# Side-chain swaps in a minibinder against a BrnT family toxin

A strand glutamate stood out in the binding site of this bacterial BrnT family toxin: it met the 66-residue binder through both a backbone hydrogen bond and a salt bridge. All structures and outcomes here were computed, and none was measured.

Target sequence: MRITFDPTKRDKTLSERGLDFDDAALIFAGVTLEVEDTRKDYDEMRVICYGLLEGRMIVVGYTPRGADRHVFSMRKANEREQKRIAPLLKV

Starting binder: NLLDFFLRIKIRFAGGESDKEMIERRKNVKKAAMRRLREEGASEEELREADEFFTRQLEELKRELQ

Predicted structure:
């Protein structure tokens, strides 16, 4: 499984949030919980992925592309997400 | 609502987990989800629906691993 992304989005997210899209590989290698994002009729399937990076819950948005995952978003999980999901990831 | 969320999520296992470890992880996820639903005040009917859903997922995993 390979990770792709738009370099401009990667640089912006790193600058503004301190989160590097390259680190999504570390998140994907661990236990994750995923749900398809159906909030809009997107041109491609979008997945919301909850996982851990250095003990912090991170939310990764990606689009599956064959064996690759195209990452378009990374952010910290908010308090509601942490309460909902943290017990499931600690297994 | 929380039940709808749990019915839509999928667990991805870490690489290198054995069949036994995968089964145990899914059992633990069910336990944690049911506890969270009770804490949030889910009705007996909602708890029964969730229990049936997680039980089916566990049975499906066991069949896939055979």
């Amino acid at each position: 499984m390979r990770i792709t992304f738009d370099p401009t989005k990667r640089d912006k997210t790193l600058s503004e949030r301190g989160l590097d899209f390259d680190d999504a590989a570390l998140i994907f290698a661990g236990v994750t919980l995923e749900v398809e994002d159906t909030r809009k009729d997107y041109d491609e399937m979008r997945v919301i992925c909850y996982g851990l990076l250095e003990g912090r819950m991170i939310v990764v948005g990606y689009t599956p592309r064959g064996a690759d995952r195209h990452v378009f978003s990374m952010r910290k999980a908010n308090e509601r997400e942490q309460k909902r999901i943290a017990p499931l990831l600690k297994v | 609502n929380l039940l709808d969320f749990f019915l839509r999520i999928k667990i991805r296992f870490a690489g290198g987990e054995s069949d036994k470890e995968m089964i145990e992880r899914r059992k633990n996820v069910k336990k944690a989800a049911m506890r969270r639903l009770r804490e949030e005040g889910a009705s007996e009917e909602e708890l029964r629906e969730a229990d049936e859903f997680f039980t089916r997922q566990l049975e499906e995993l066991k069949r896939e691993l055979q």

The binder's strand paired with target Thr32 and Glu34, while its first two helices covered the target helix around Leu88. Each step was compared with the baseline, the best design up to that point.

## Step 1: R25W

Binder Arg25, in the second helix, rested against target Val31 and Val91. Following R25W, the complex was predicted to be less stable. No reliable pose emerged, but a rigid indole may fit poorly where a flexible chain had lain.

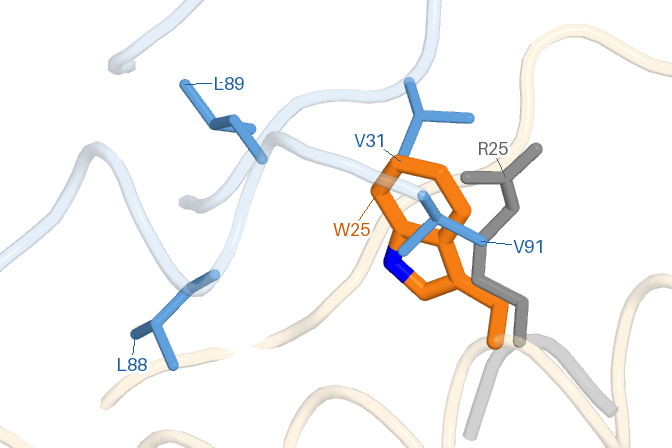
R25W, with the old side chain gray, the new one orange, and target Val31, Leu88, Leu89 and Val91 blue. In every panel, a dashed line is a polar contact in that particular model; the text counts only contacts that most of the models share.

## Step 2: N28L

Binder Asn28, a turn further along, touched target Val91. When N28L was modeled, it appeared to impair binding. Leucine would seem a natural partner for valine, and without a dependable structure the loss went unexplained.

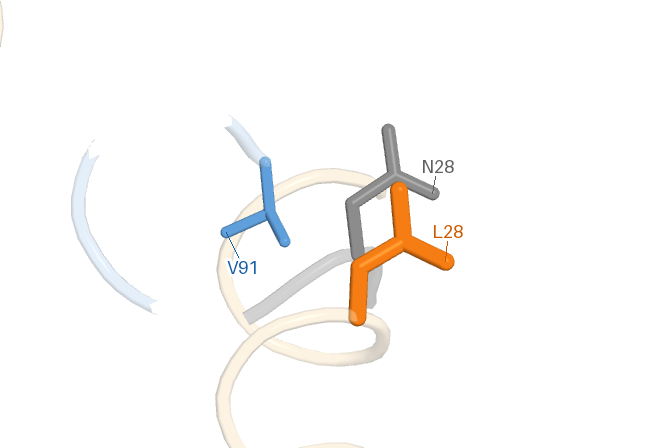
N28L beside target Val91.

## Step 3: A32F

Binder Ala32, also in the second helix, lay against target Pro87. A32F amounted to a predicted downgrade to binding. The variant's placement was uncertain, though the helices may approach too closely to admit a phenyl ring.

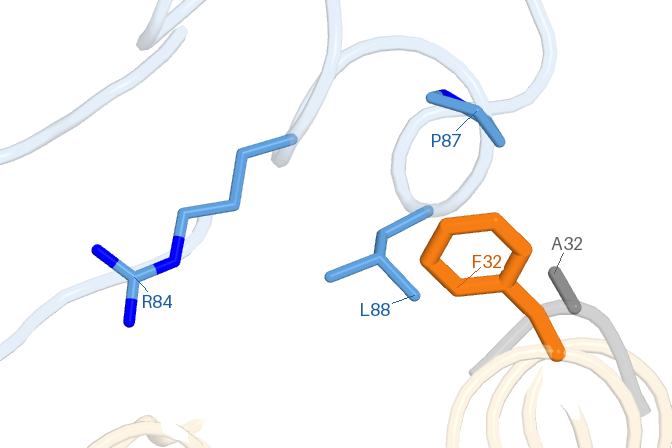
A32F near target Arg84, Pro87 and Leu88.

## Step 4: K10F

Binder Lys10, in the strand, shared a backbone hydrogen bond with target Glu34. For the K10F variant, the interface was predicted to bind far worse. Its contacts could not be assigned. Phenylalanine offers the same backbone groups, so losing a positive charge near the glutamate may have mattered.

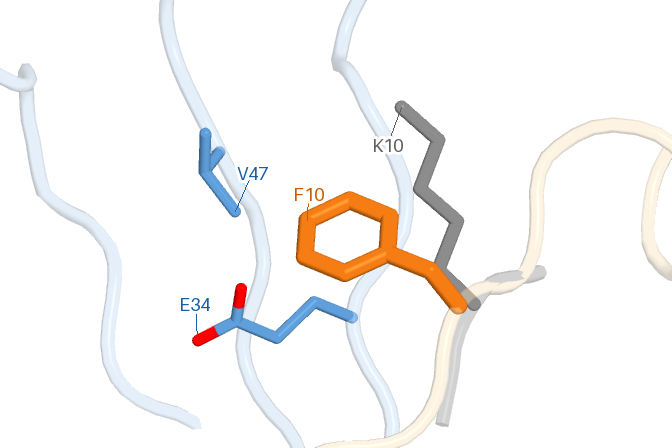
K10F with target Glu34 and Val47.

## Step 5: I9L and G15M

In the loops flanking the binder's strand, Ile9 contacted target Leu33 and Gly15 only grazed target Ala29. For I9L with G15M, the computed verdict was far better.

Leu9 reached target Ile85, and Met15 formed a backbone hydrogen bond with target Ala29. Binder Ala32 shifted from target Pro87 to Leu88, which binder Ala33 also met, and binder Arg36 bonded to the backbone of target Lys83. Extended backbone pairing and resettled helix packing could both have helped, but neither swap was tested alone. Both were carried forward.

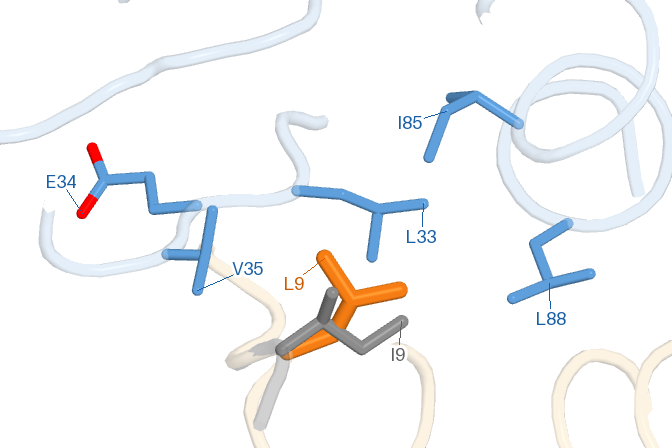
I9L among target Leu33, Val35, Ile85 and Leu88.

## Step 6: L9F

Binder Leu9 now leaned on target Ile85. For the L9F variant, the predicted strength of binding shrank sharply. No trustworthy pose resulted; the ring was possibly too large for this hydrophobic recess.

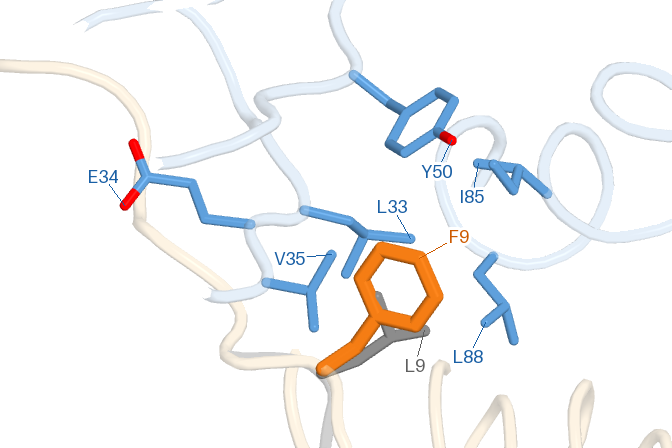
L9F among target Leu33, Val35, Tyr50 and Ile85.

## Step 7: I11Y

Binder Ile11, in the strand, sat against target Leu33. Following I11Y, the modeled complex was far less stable. Tyr11 kept that contact and added target Val31, but binder Ala32 and Ala33 lost target Leu88. The bulky ring may have wedged the second helix away.

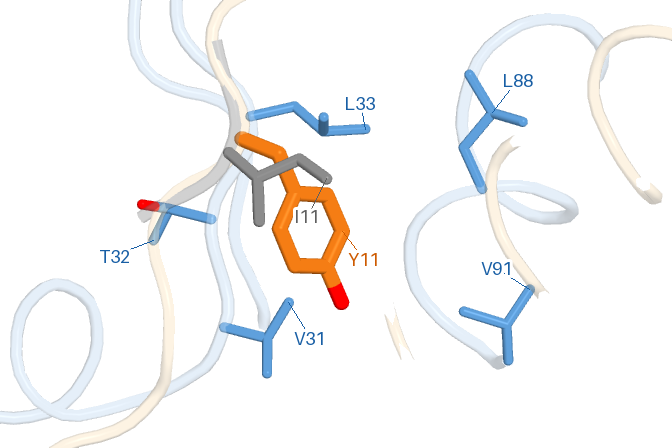
I11Y near target Val31, Leu33 and Leu88.

## Step 8: L9M and I11W

Binder Leu9 and Ile11 touched target Ile85 and Leu33, respectively. Modeled together, L9M and I11W appeared to impair binding severely. The arrangement was unresolved. Crowding by tryptophan would agree with the tyrosine result, although methionine's share could not be separated.

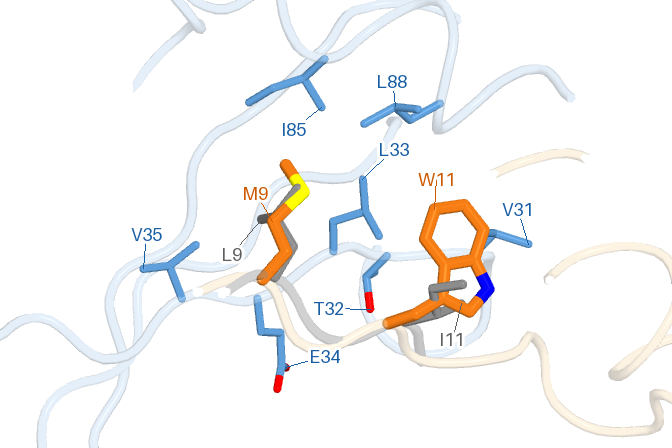
L9M and I11W with target Val31, Leu33, Val35 and Ile85.

## Step 9: R25S

In this baseline, binder Arg25 lay along target Val31 and hydrogen-bonded to the backbone of target Val91. R25S represented a large downgrade to predicted binding. The variant could not be placed reliably, but serine was probably too short for either role.

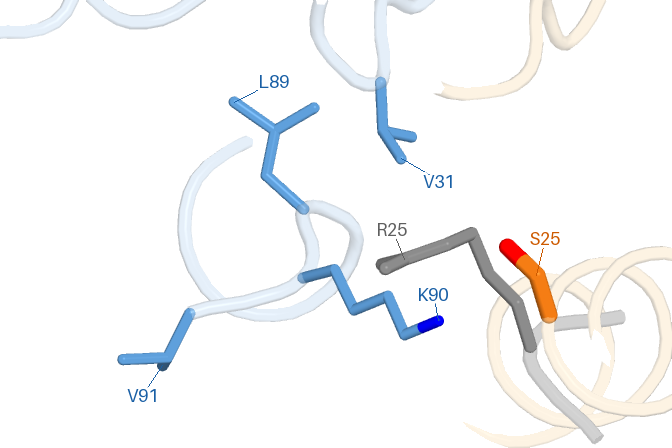
R25S near target Val31, Leu89, Lys90 and Val91.

## Step 10: R36V

Binder Arg36, in the second helix, contacted target Lys83 and Pro87, bonding to the lysine's backbone while sitting near its positive charge. For the R36V variant, the interface was predicted to bind better.

Val36 nestled against target Arg84 and Pro87. Binder Glu40 gained contact with target Arg84 as binder Phe5 lost it, and binder Leu9 traded target Ile85 for Val35 and Tyr50. Relief of charge repulsion, along with this repacking, plausibly outweighed the lost hydrogen bond. R36V joined the baseline.

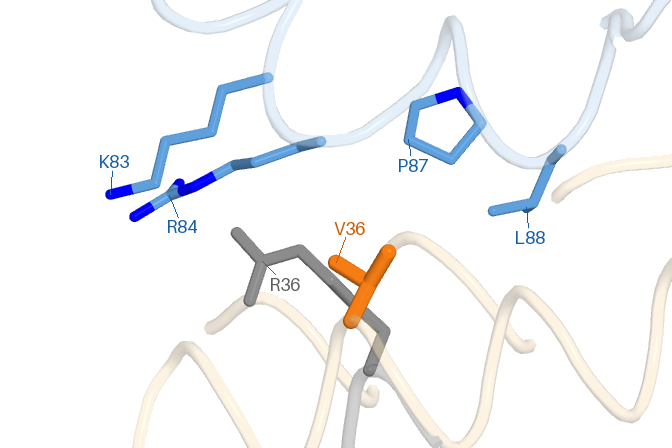
R36V with target Lys83, Arg84, Pro87 and Leu88.

## Step 11: R8K and K10R

Binder Arg8, in the first helix, touched target Val35 and bonded to the backbone of target Glu36, while binder Lys10 paired with target Glu34. For R8K with K10R, the computed call was no real difference. Lys8 only brushed target Glu34 and Val35, and Arg10 kept the backbone bond. Preserving both charges and the strand pairing may have sufficed. Neither swap was kept.

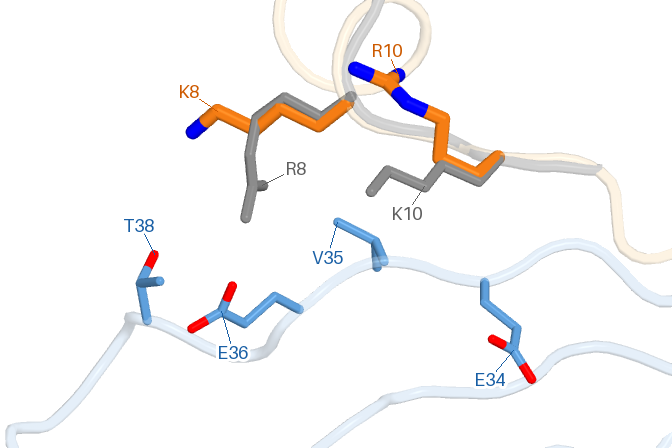
R8K and K10R beside target Glu34, Val35, Glu36 and Thr38.

## Step 12: R25K

Binder Arg25 still bridged target Val31 and the backbone of target Val91. For the R25K variant, the expected strength of binding fell steeply. Lys25 kept the Val31 contact but lost the hydrogen bond, and binder Leu9 lost target Tyr50. Charge alone apparently could not replace arginine's reach and guanidinium group.

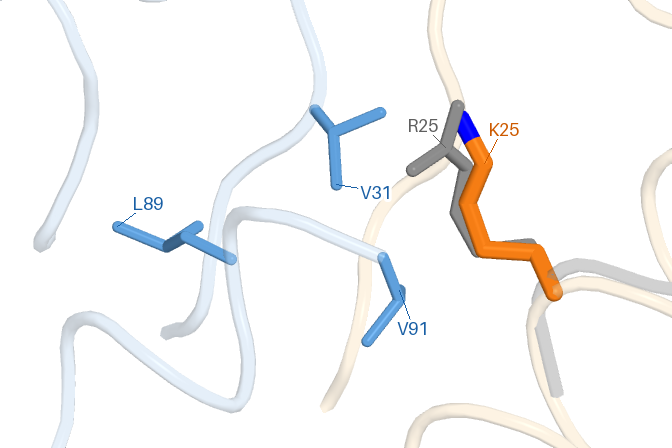
R25K near target Val31, Leu89 and Val91.

## Step 13: I11R and E17K

Binder Ile11 contacted target Leu33, and binder Glu17, in a loop, skimmed target Val31. Following I11R and E17K, the complex was predicted to be far less stable. No credible pose was found. A charge beside the target's leucine may have been costly, but the loop's charge reversal could also have contributed.

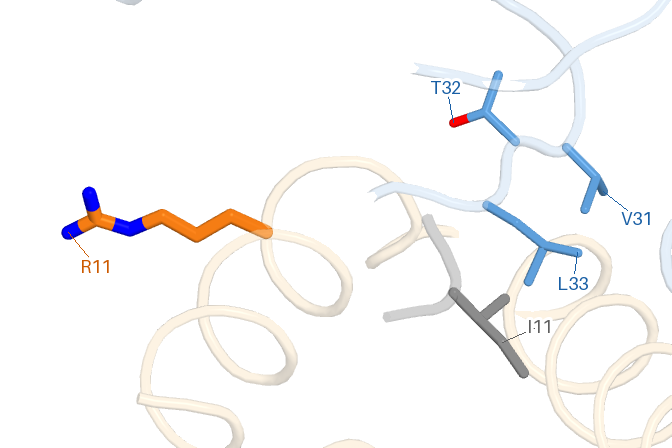
I11R, laid onto the earlier design's pose, with target Val31, Thr32 and Leu33.

## Step 14: L9K

Binder Leu9 sat among target Leu33, Val35 and Tyr50. In the model, L9K appeared to impair binding greatly. The new contacts were uncertain, but burying an ammonium group among these largely nonpolar side chains would probably cost it its hydration.

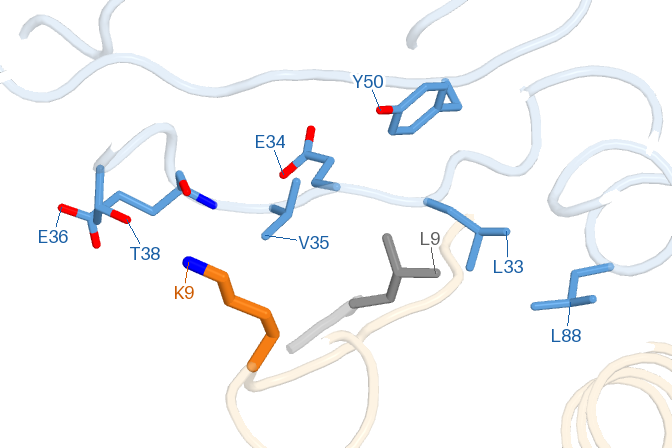
L9K, laid onto the earlier design's pose, with target Leu33, Val35 and Tyr50.

## Step 15: I11Y

Binder Ile11 still met target Leu33, now in a baseline carrying Val36. Here I11Y ranked as a downgrade to predicted binding. Tyr11 again touched target Val31 and Leu33, and binder Ala32 regained target Pro87. However, binder Leu9 lost target Val35 and Tyr50, and binder Val29 lost target Leu88. In both backgrounds, the ring seemed to fit at the expense of packing elsewhere.

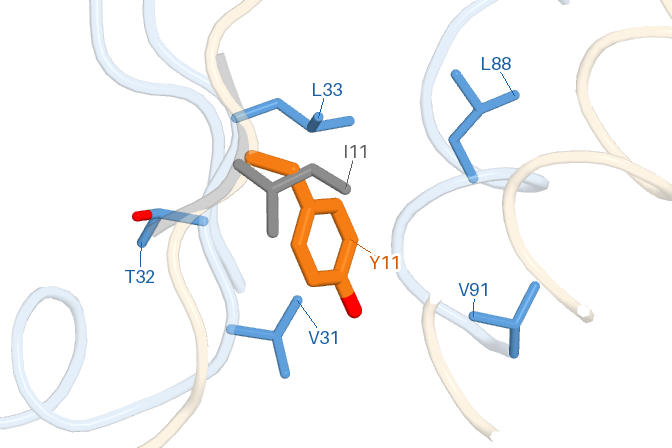
I11Y with target Val31, Leu33, Leu88 and Val91.

## Step 16: I11L

I11L exchanged binder Ile11, against target Leu33, for its isomer. For this variant, the modeled interface bound better. Leu11 kept the same partner and binder Val29 lost target Leu88, so the contacts did not explain the gain. Leucine's different branching may simply have fitted more comfortably. The swap was carried forward.

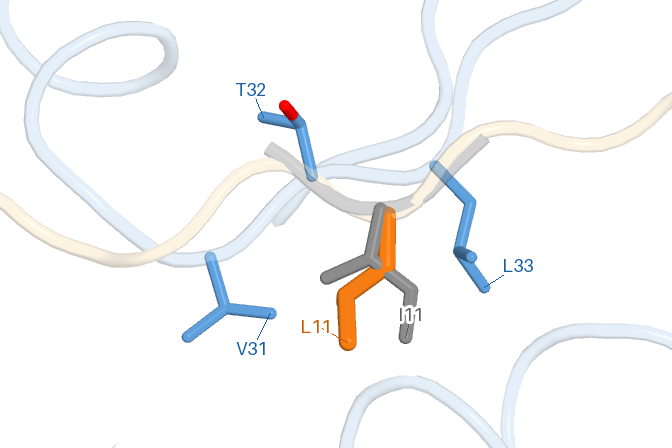
I11L beside target Val31, Thr32 and Leu33.

## Step 17: F5M

Binder Phe5, in the first helix, rested on target Tyr50 and Ile85. For F5M, the predicted verdict was little change. Met5 kept only Ile85, while binder Val29 regained target Leu88, suggesting that a flexible hydrophobic chain could serve about as well as the ring. The baseline retained Phe5.

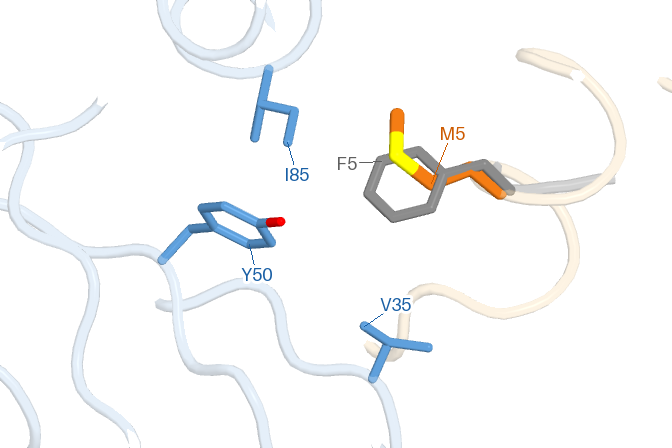
F5M near target Val35, Tyr50 and Ile85.

## The resulting design

The best design carried I9L, I11L, G15M and R36V. Its interface was modeled with confidence, and its predicted binding was far better than that of the start.

Final binder: NLLDFFLRLKLRFAMGESDKEMIERRKNVKKAAMRVLREEGASEEELREADEFFTRQLEELKRELQ

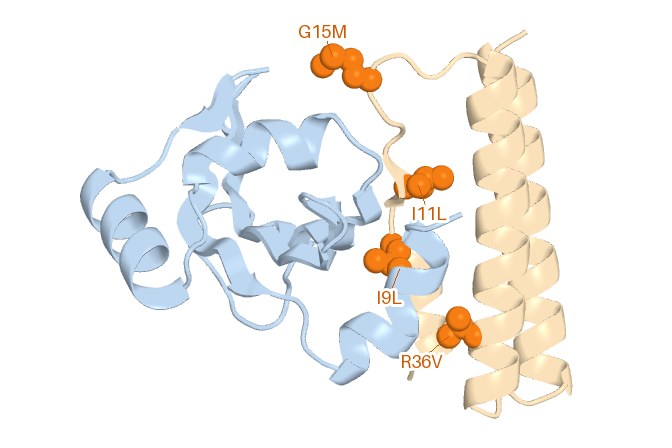
The final complex, with the target pale blue, the binder pale orange and side chains that differ from the start as orange spheres.

## What the predictions favored

The predictions favored backbone pairing from binder positions 10, 12 and 15 to target Glu34, Thr32 and Ala29. Lysine or arginine suited position 10, whereas phenylalanine did not. Binder Arg12 supplied the salt bridge to target Glu34 but was never varied.

Against the hydrophobic patch of target Leu33, Val35 and Tyr50, leucine fared best at binder positions 9 and 11, although Leu9 arrived together with Met15. Every variant with an aromatic or positively charged residue at either position lost ground. Binder position 5 accepted phenylalanine or methionine.

In the binder's second helix, the models preferred arginine at 25, within reach of the target's Val91 backbone, and even lysine was a poor substitute. They favored asparagine over leucine at 28, alanine over phenylalanine at 32, and compact, uncharged valine at 36, which avoided placing another positive charge beside target Lys83 and Arg84.